# Recognition of a YhcH/YjgK/YiaL family protein by a helical minibinder

The surface covered by the binder is a stretch of β-strands, bordered by loops and short helical segments, on a YhcH/YjgK/YiaL family protein from Flavobacteriaceae. Exposed hydrophobic side chains lie among charged ones, with an acidic cluster at one edge. The 72-residue minibinder lays its first and fourth helices across this surface.

Target sequence: MIIDKLENHKLYSGLSDRIAMAFDYVTQTDLANTPIGTYEIDDDKVFAIVMEYITKDIDEANCEGHHAHIDLQYMISGTEYVGVTTLTNQTPISEDPEKDLDFYDTTSSLVKFDTGTFMIFFPDDLHMPSVHIDAPEKVKKVVVKIKVH

Starting binder: MPSPREEFLELYEEFLDAILDEDSEEADVERLVERMEEIEESNPELKADPAYWEGARNYEIAFDEWLRRRRQ

In silico complex, binder last:
Amino acid sequence: MIIDKLENHKLYSGLSDRIAMAFDYVTQTDLANTPIGTYEIDDDKVFAIVMEYITKDIDEANCEGHHAHIDLQYMISGTEYVGVTTLTNQTPISEDPEKDLDFYDTTSSLVKFDTGTFMIFFPDDLHMPSVHIDAPEKVKKVVVKIKVH
Amino acid sequence: MPSPREEFLELYEEFLDAILDEDSEEADVERLVERMEEIEESNPELKADPAYWEGARNYEIAFDEWLRRRRQ
């Protein structure tokens, strides 16, 4: 798992060509004015999901994992908390291979996800996003899905 | 004429603003939710859109939480 400011992205662009593409998209796109939608970057191998929503109570949040994709998430505006934990021996409570999405009922540690920061979740980085601690907040976020192969 | 997806997203933006506004009337927010639900029922393909189901699909959870907070 990686957490940093967007301005530091060059430290991580060498991890793979597809991660570099994702950072190029995030740094070169006017995301504040990009409508909610799905955007192809490199066919089905690298694509962006621009979303906007209200954060939720932790009791409504779901912990998830992805086997075939890396998530590069960037907070365009607003703030949320993300529960994080490493996949070691937890068993998923549900699996959807078509969506590349497993859900877990597992404990995690909350990390603040502020405007202008990004998080990279590799396949073993379980994450429970969209959480608020005190009160609901409106966020705009992009998730770049990066196929591992 | 806006597509069903465009109409839904316009209502969704209005919904997001309404549930954060302390002055919103419960009946007005309920009408927004009812209209969004009608569009979904008539257009089930919307739930397959990743942007819809990852970001927007939780409006019912947000509405339920908003109702609980107002009634406490």
């Amino acid at each position: 798992m990686i957490i940093d400011k967007l301005e530091n992205h060059k430290l991580y662009s060498g991890l793979s060509d597809r991660i570099a593409m994702a950072f190029d998209y995030v740094t070169q796109t006017d995301l504040a004015n990009t409508p909610i939608g799905t955007y192809e970057i490199d066919d089905d191998k690298v694509f962006a999901i621009v979303m906007e929503y209200i954060t939720k109570d932790i009791d409504e949040a779901n912990c998830e994992g992805h086997h075939a994709h890396i998530d590069l998430q960037y907070m365009i505006s607003g703030t949320e908390y993300v529960g994080v934990t490493t996949l070691t021996n937890q068993t998923p409570i549900s699996e959807d291979p078509e969506k590349d999405l497993d859900f877990y009922d597992t404990t995690s540690s909350l990390v603040k996800f502020d405007t202008g920061t990004f998080m990279i979740f590799f396949p073993d980085d379980l994450h429970m996003p969209s959480v608020h601690i005190d009160a609901p907040e409106k966020v705009k976020k992009v998730v770049v899905k990066i196929k591992v192969h | 004429m806006p597509s069903p997806r465009e109409e839904f997203l316009e209502l969704y933006e209005e919904f997001l603003d309404a549930i954060l506004d302390e002055d919103s009337e419960e009946a007005d927010v309920e009408r927004l939710v009812e209209r969004m639900e009608e569009i979904e029922e008539s257009n089930p393909e919307l739930k397959a859109d990743p942007a819809y189901w990852e970001g927007a699909r939780n409006y019912e959870i947000a509405f339920d939480e908003w109702l609980r907070r107002r009634r406490q």

Structures and outcomes alike are computed: a prediction, not an assay, decides each verdict. Each mutant is built from and compared with the working design, the best binder up to that point. Replacements are always in the binder, and target residues are identified as such.

## 1. L20S + E65N

In helix 1, L20 rests against target I54 and K138; in helix 4, E65 hydrogen-bonds to target H132 and the backbone of target D57. The pair is predicted to reduce affinity. S20 hardly reaches the leucine's partners, and N65 bonds to target E60 instead. Lost hydrophobic cover, lost hydrogen bonds or both may be responsible.

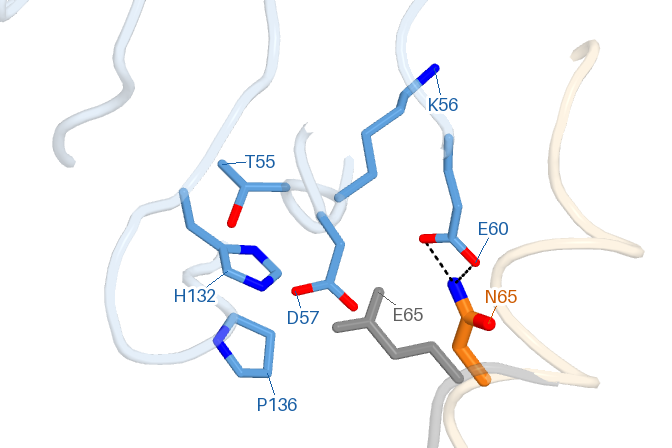
E65N, with the old side chain gray, the new one orange and target residues, including D57, E60 and H132, blue. These views use one predicted model apiece and draw its polar contacts as dashes; the text goes by what most predictions agree on, which may be fewer bonds.

## 2. L16F + D17N + I19N

Along helix 1, L16 nestles among target E52, Y53, I54 and K138, D17 forms a salt bridge with target K138, and I19 touches target I54. One would expect this mutant to bind far more weakly than the working design. No reliable bound arrangement emerges, so contacts cannot explain the loss.

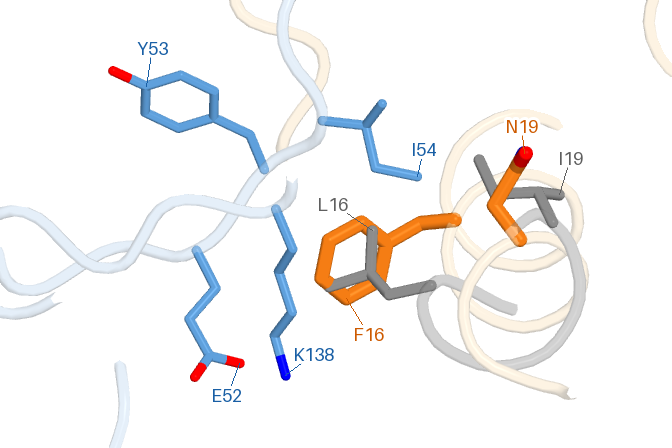
L16F and I19N beside target E52, Y53, I54 and K138.

## 3. L16F + I61Q + E65D

L16 occupies its site beside target I54, while on helix 4, I61 meets target E60 and E65 bonds to target D57 and H132. With these replacements, predicted binding is much weaker. Again the binder cannot be placed with confidence. Suspicion falls on the bulky F16, shared with the preceding mutant, although neither isolates it.

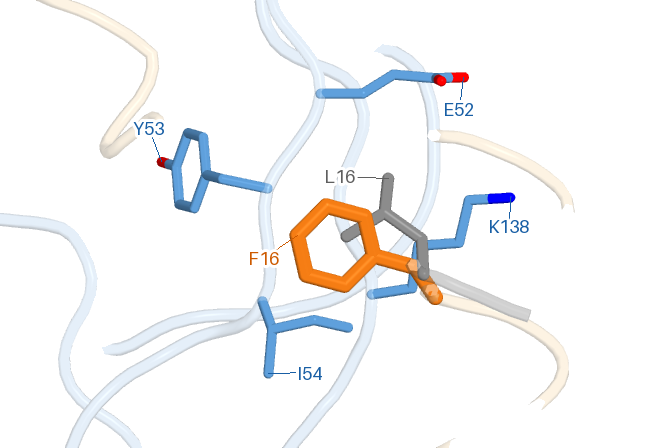
L16F with target E52, Y53, I54 and K138.

## 4. L9V + L16M + G55K

L9 touches target I36, L16 lies between target E52, Y53, I54 and K138, and G55 in helix 4 grazes target E52 and Y53. The computed verdict for binding is essentially no change, and the starting design stays. M16 keeps the leucine's partners, suggesting that a flexible aliphatic chain fits. V9 and binder Y12 let go of target I36, but K55 reaches it, perhaps compensating.

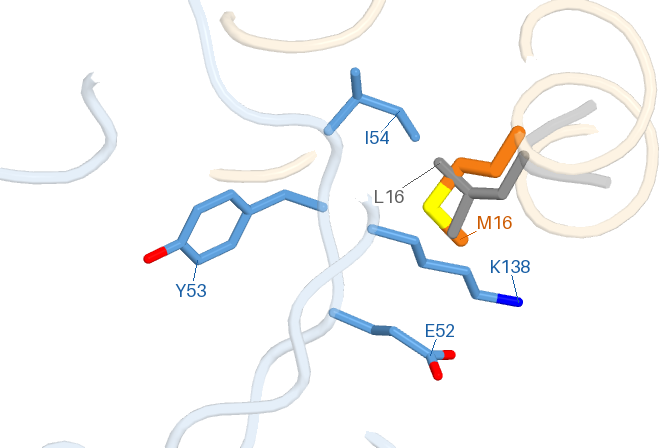
L16M among target E52, Y53, I54 and K138.

## 5. R5Y + Y12L

In helix 1, R5 skims target I36 and G37, while Y12 lies against target I36 and E52 and hydrogen-bonds to the latter's backbone. The model says this pair greatly weakens the interface. Y5 remains peripheral, and L12, with neither ring nor hydroxyl, scarcely meets the tyrosine's partners. Position 12 is therefore the likelier cause.

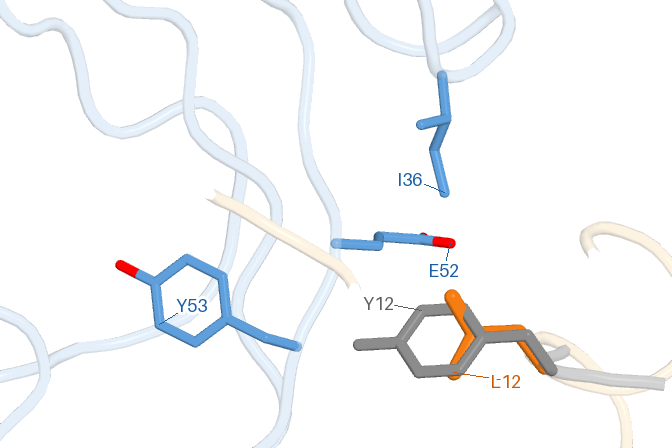
Y12L near target I36, E52 and Y53.

## 6. L9H + E13L + W53Y

L9 contacts target I36, E13 sits near the similarly charged target E52, and W53 in helix 4 leans on target K99 and L101. Relative to the working design, the mutant strengthens the predicted association, and all three replacements are carried forward.

H9 retains target I36, L13 makes only glancing contact, and binder Y53 has no consistent partner. Elsewhere, binder Y52 reaches target I36 and R69 bonds to the backbone of target D134. Relief of repulsion between the glutamates is a plausible contribution.

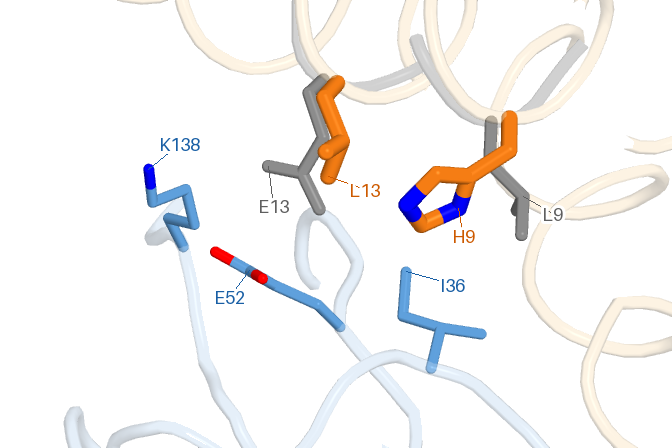
E13L and L9H with target I36, E52 and K138.

## 7. D49A + P50S + R69I

Loop residue D49 brushes target T38. At opposite ends of helix 4, P50 touches target I49 and R69 engages target D134 and P136. The prediction classes this set as strongly affinity-reducing. None of the new residues holds a contact, and the binder moves, possibly because both ends of the helix lose their footing.

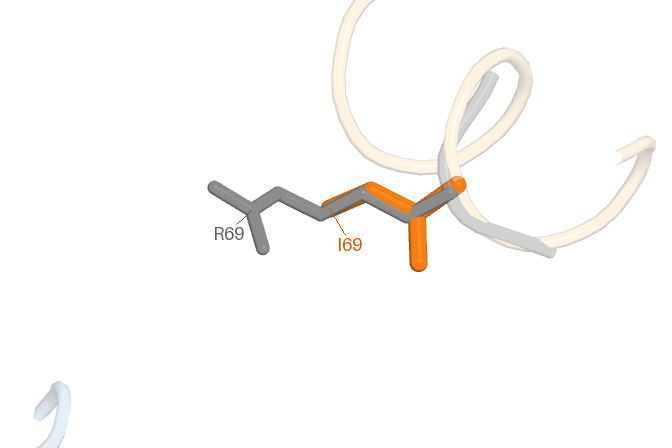
R69I, with the old binder laid onto the new pose and no target residue near enough to draw.

## 8. L16F + D17Q + N58D

L16 fills its site by target I54, D17 pairs with target K138, and N58 in helix 4 touches target Y53. This mutant is expected to bind far less tightly. In the displaced binder, F16 keeps only target I54, Q17 and D58 disengage, and Y12 loses its hydrogen bond. Phenylalanine again looks ill-fitting, though the lost salt bridge and new carboxylate could also matter.

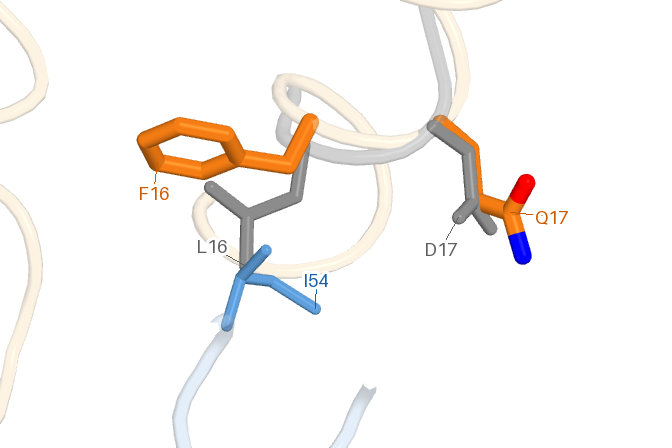
L16F and D17Q near target I54, with the old binder laid onto the new pose.

## 9. Y12R + I19E + E54Y

Y12 contacts target I36 and E52, and I19 contacts target I54. E54 in helix 4 forms a salt bridge with target K56 but lies near acidic target E64. With these replacements, modelled binding is much weaker. There is no dependable complex to inspect, but placing charges beside two target isoleucines is plausibly costly.

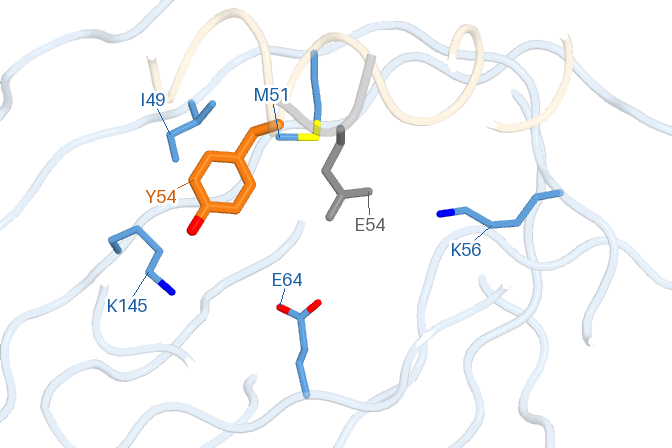
E54Y laid onto the earlier design's pose, near target I49, M51, K56 and E64.

## 10. L16V + D17E + A51V

L16 spans target E52, Y53, I54 and K138, D17 pairs with that lysine, and A51 in helix 4 sits against target G37. The computed verdict is a large impairment of binding. E17 preserves the salt bridge, but V16 loses target E52 and Y53, V51 adds target I36 and I49, and Y12 changes partners. Less reach at 16 and more bulk at 51 may upset the fit.

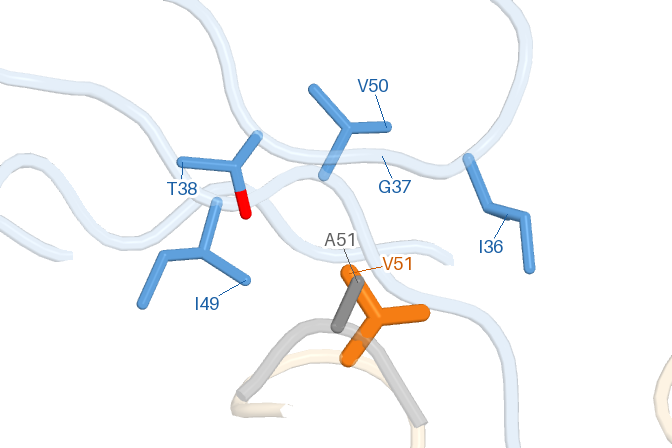
A51V beside target I36, G37, T38 and I49.

## 11. D49H + P50S + Y52F

Around the start of helix 4, D49 grazes target T38, P50 meets target I49 and Y52 meets target I36. The model says these replacements weaken the interface. All three positions disengage as the binder resettles. P50S also appears in mutant 7, suggesting that proline's rigid ring helps seat this end.

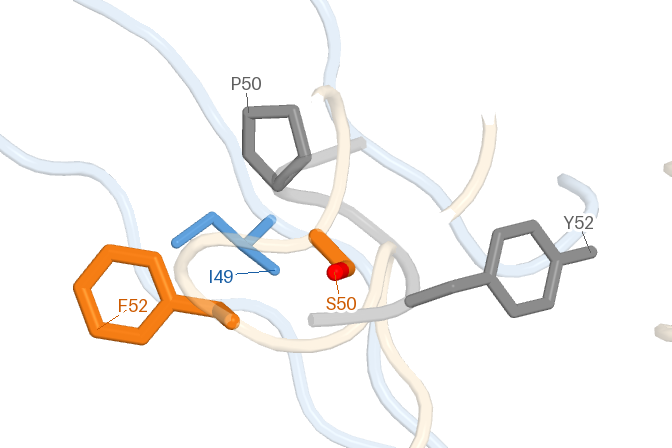
Y52F and P50S near target I49, with the old binder laid onto the new pose.

## 12. I19V + E65Q

I19 touches target I54; E65 bonds to target H132 but brings its charge close to target D57. The pair strengthens the predicted association and joins the working design.

V19 keeps the isoleucine's contact. Q65 lies along target K56 and D57 and hydrogen-bonds to the backbone of target T55 and D57, while binder R68 gains a salt bridge with target E60. The amide probably suits this acidic edge because it has glutamate's reach without its charge, though V19 may contribute too.

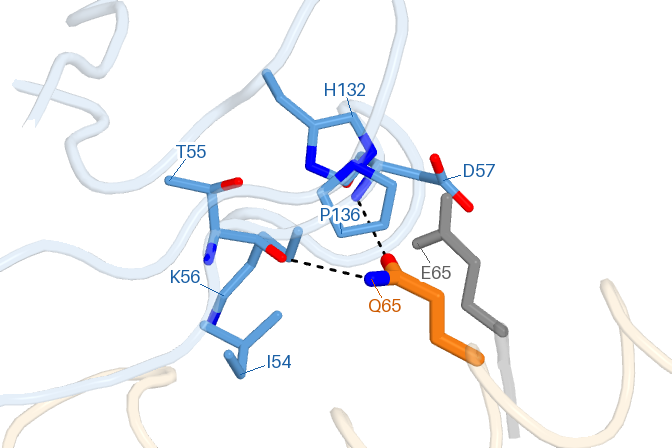
E65Q with target T55, K56, D57 and H132.

## 13. L16I + A51G + Q65R

L16 holds its site around target Y53 and I54, A51 touches target I36 and G37, and Q65 bonds to the backbone of target T55 and D57. The combination is predicted to be sharply affinity-reducing. The binder shifts, I16 loses target Y53, and G51 makes little contact. R65 trades the backbone bonds for a salt bridge with target E60, close to positive target K56. The new ion pair apparently cannot offset these changes.

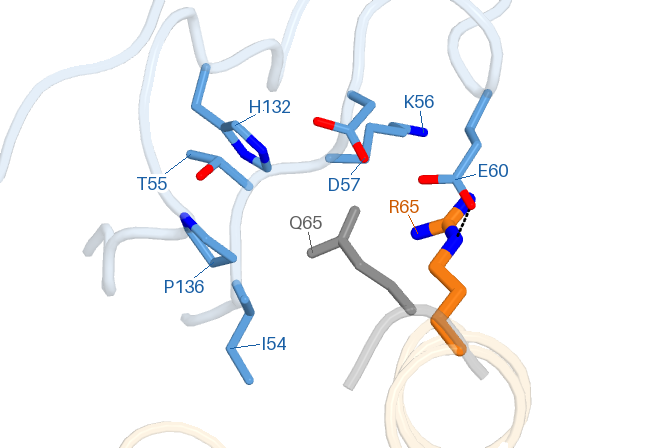
Q65R near target T55, K56, D57 and E60.

## 14. G55A + I61V + D64R

Of these helix 4 residues, only I61 has a regular partner, target E60. One would expect the mutant to bind more tightly, and it becomes the working design.

V61 touches target K56 and E60, and R64 forms a salt bridge with that glutamate. Farther away, binder D49, P50 and A51 engage target T38. Charge reversal beside the acidic edge probably helps, and A55, though without a partner, may steady the helix better than glycine.

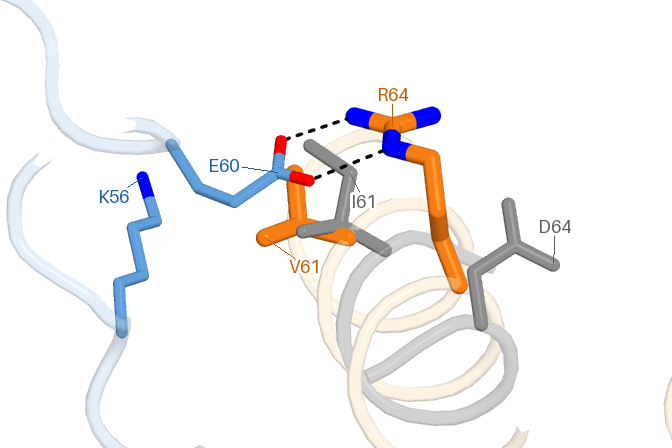
I61V and D64R with target K56 and E60.

## 15. R31D + Y59V + F63G

R31 in helix 2 and Y59 and F63 in helix 4 make no lasting contact with the target. With the replacements in place, predicted binding is about the same, and they are not retained. The new residues also stay off the interface, which probably explains the tolerance.

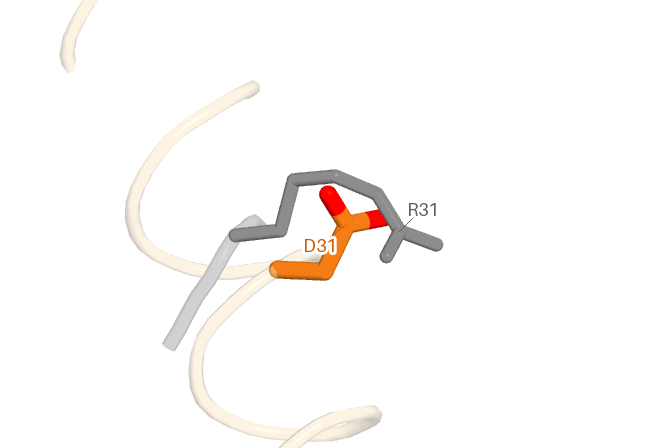
R31D, with no target residue near enough to draw.

## 16. A51F + Q65Y + R68F

A51 adjoins target G37 and T38, Q65 bonds to target T55 and D57, and R68 in helix 4 forms salt bridges with target D57, D59 and E60. The computed verdict is severely impaired binding. F51 spreads onto target I36, I49 and M51, but Y65 merely rests against target E60 and F68 has no partner. Added hydrophobic contact seems a poor exchange for the polar network.

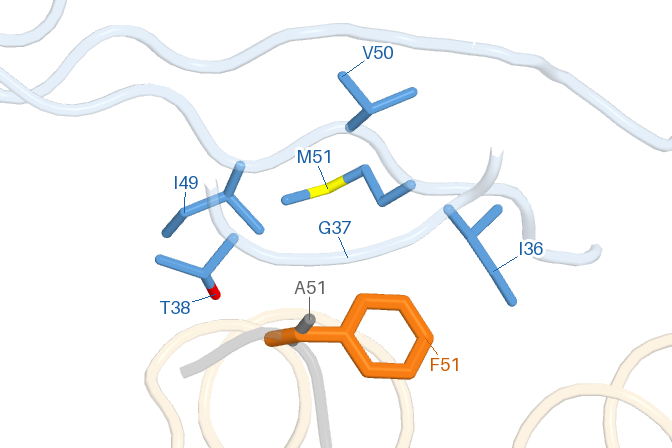
A51F among target I36, G37, T38, I49 and M51.

## 17. E25P + K47L

E25 lies in a loop off the interface, and K47 in helix 3 just reaches target K99. The model leaves interface strength about where it was, and the working design stands. Neither new residue engages the target, consistent with peripheral roles.

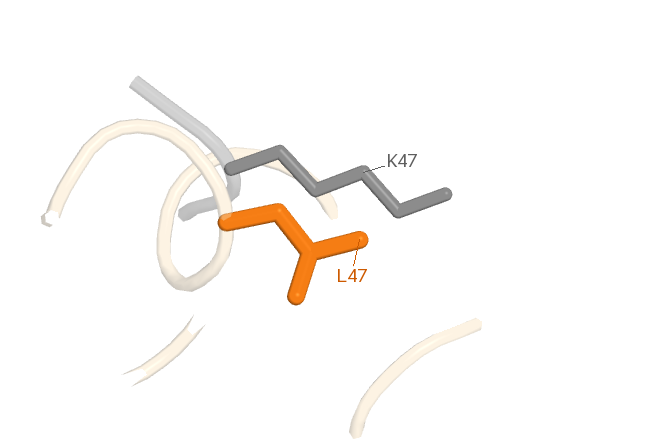
K47L, with no target residue within drawing distance.

## 18. Y12H + E54D + R57M

Y12 contacts target I36 and E52, and E54 touches target M51. R57 in helix 4 meets target F103 near positive target K56. The mutant scarcely alters the predicted association and is not adopted. D54 keeps target M51, M57 disengages, and H12 makes only faint contact. The tyrosine's hydrogen bond is thus dispensable here; histidine's ring may suffice, or removing the repulsion at 57 may compensate.

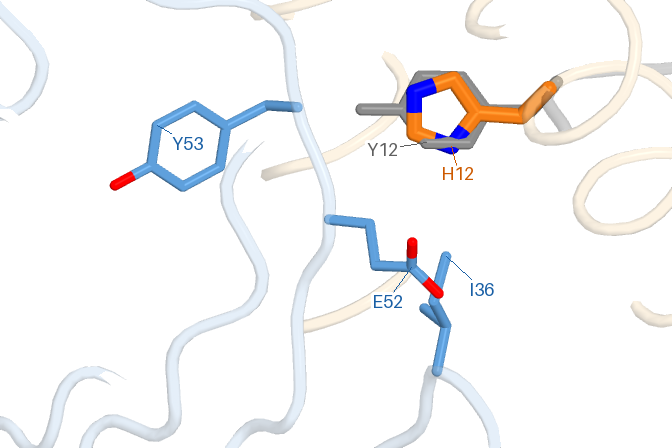
Y12H beside target I36, E52 and Y53.

## 19. P50L + R64F + Q65F

P50 touches target T38 and I49, R64 pairs with target E60, and Q65 bonds to the backbone of target T55 and D57. The set is predicted to lower affinity. L50 keeps target I49, F64 has no partner, and F65 lies against target E60. The likely cost is that phenylalanine supplies neither the salt bridge nor the hydrogen bonds, though losing proline may add to it.

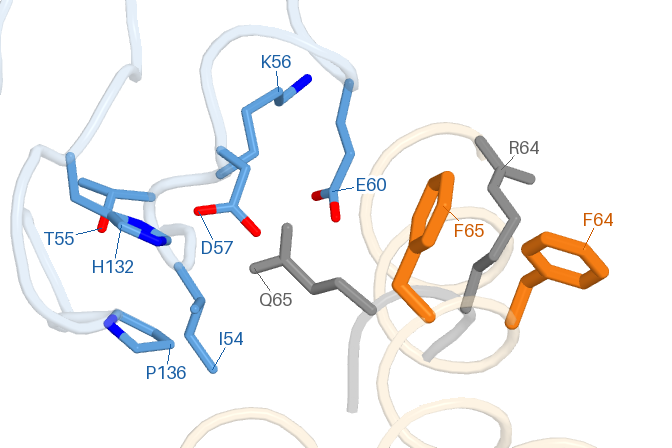
Q65F and R64F near target T55, K56, D57 and E60.

## What the target wants from a binder

The best design overall is mutant 14, predicted to bind far better than the start. It carries L9H + E13L + I19V + W53Y + G55A + I61V + D64R + E65Q.

Final binder: MPSPREEFHELYLEFLDAVLDEDSEEADVERLVERMEEIEESNPELKADPAYYEAARNYEVAFRQWLRRRRQ

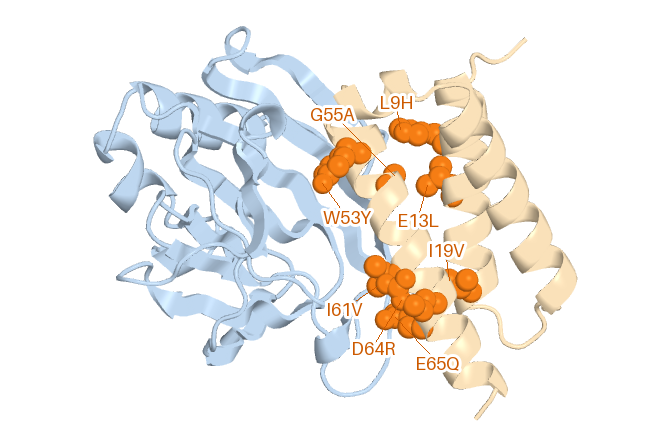
The final complex, with the target pale blue, the binder pale orange and side chains that differ from the start as orange spheres.

On helix 1, the predictions favor well-fitted aliphatic side chains around target I54: leucine at 16 (methionine appears tolerable), valine or isoleucine at 19, and leucine at 20. Beside them, D17 pairs with target K138, and Y12 covers target I36 and E52, with histidine accepted in one combination.

On helix 4, they favor compact P50 and A51 against target G37, T38 and I49. The other end calls for polar complementarity: glutamine at 65 for the backbone of target T55 and D57, and arginines at 64, 68 and 69 facing the acidic cluster of target D57, D59 and E60.

The predictions disfavor combinations with phenylalanine or β-branched residues at 16, leucine or arginine at 12, replacement of P50 or A51, or aromatic residues at the acidic edge. Glutamates at 13 and 65, next to target carboxylates, also appear best avoided. Because every mutant combines replacements, these preferences for individual positions remain inferences.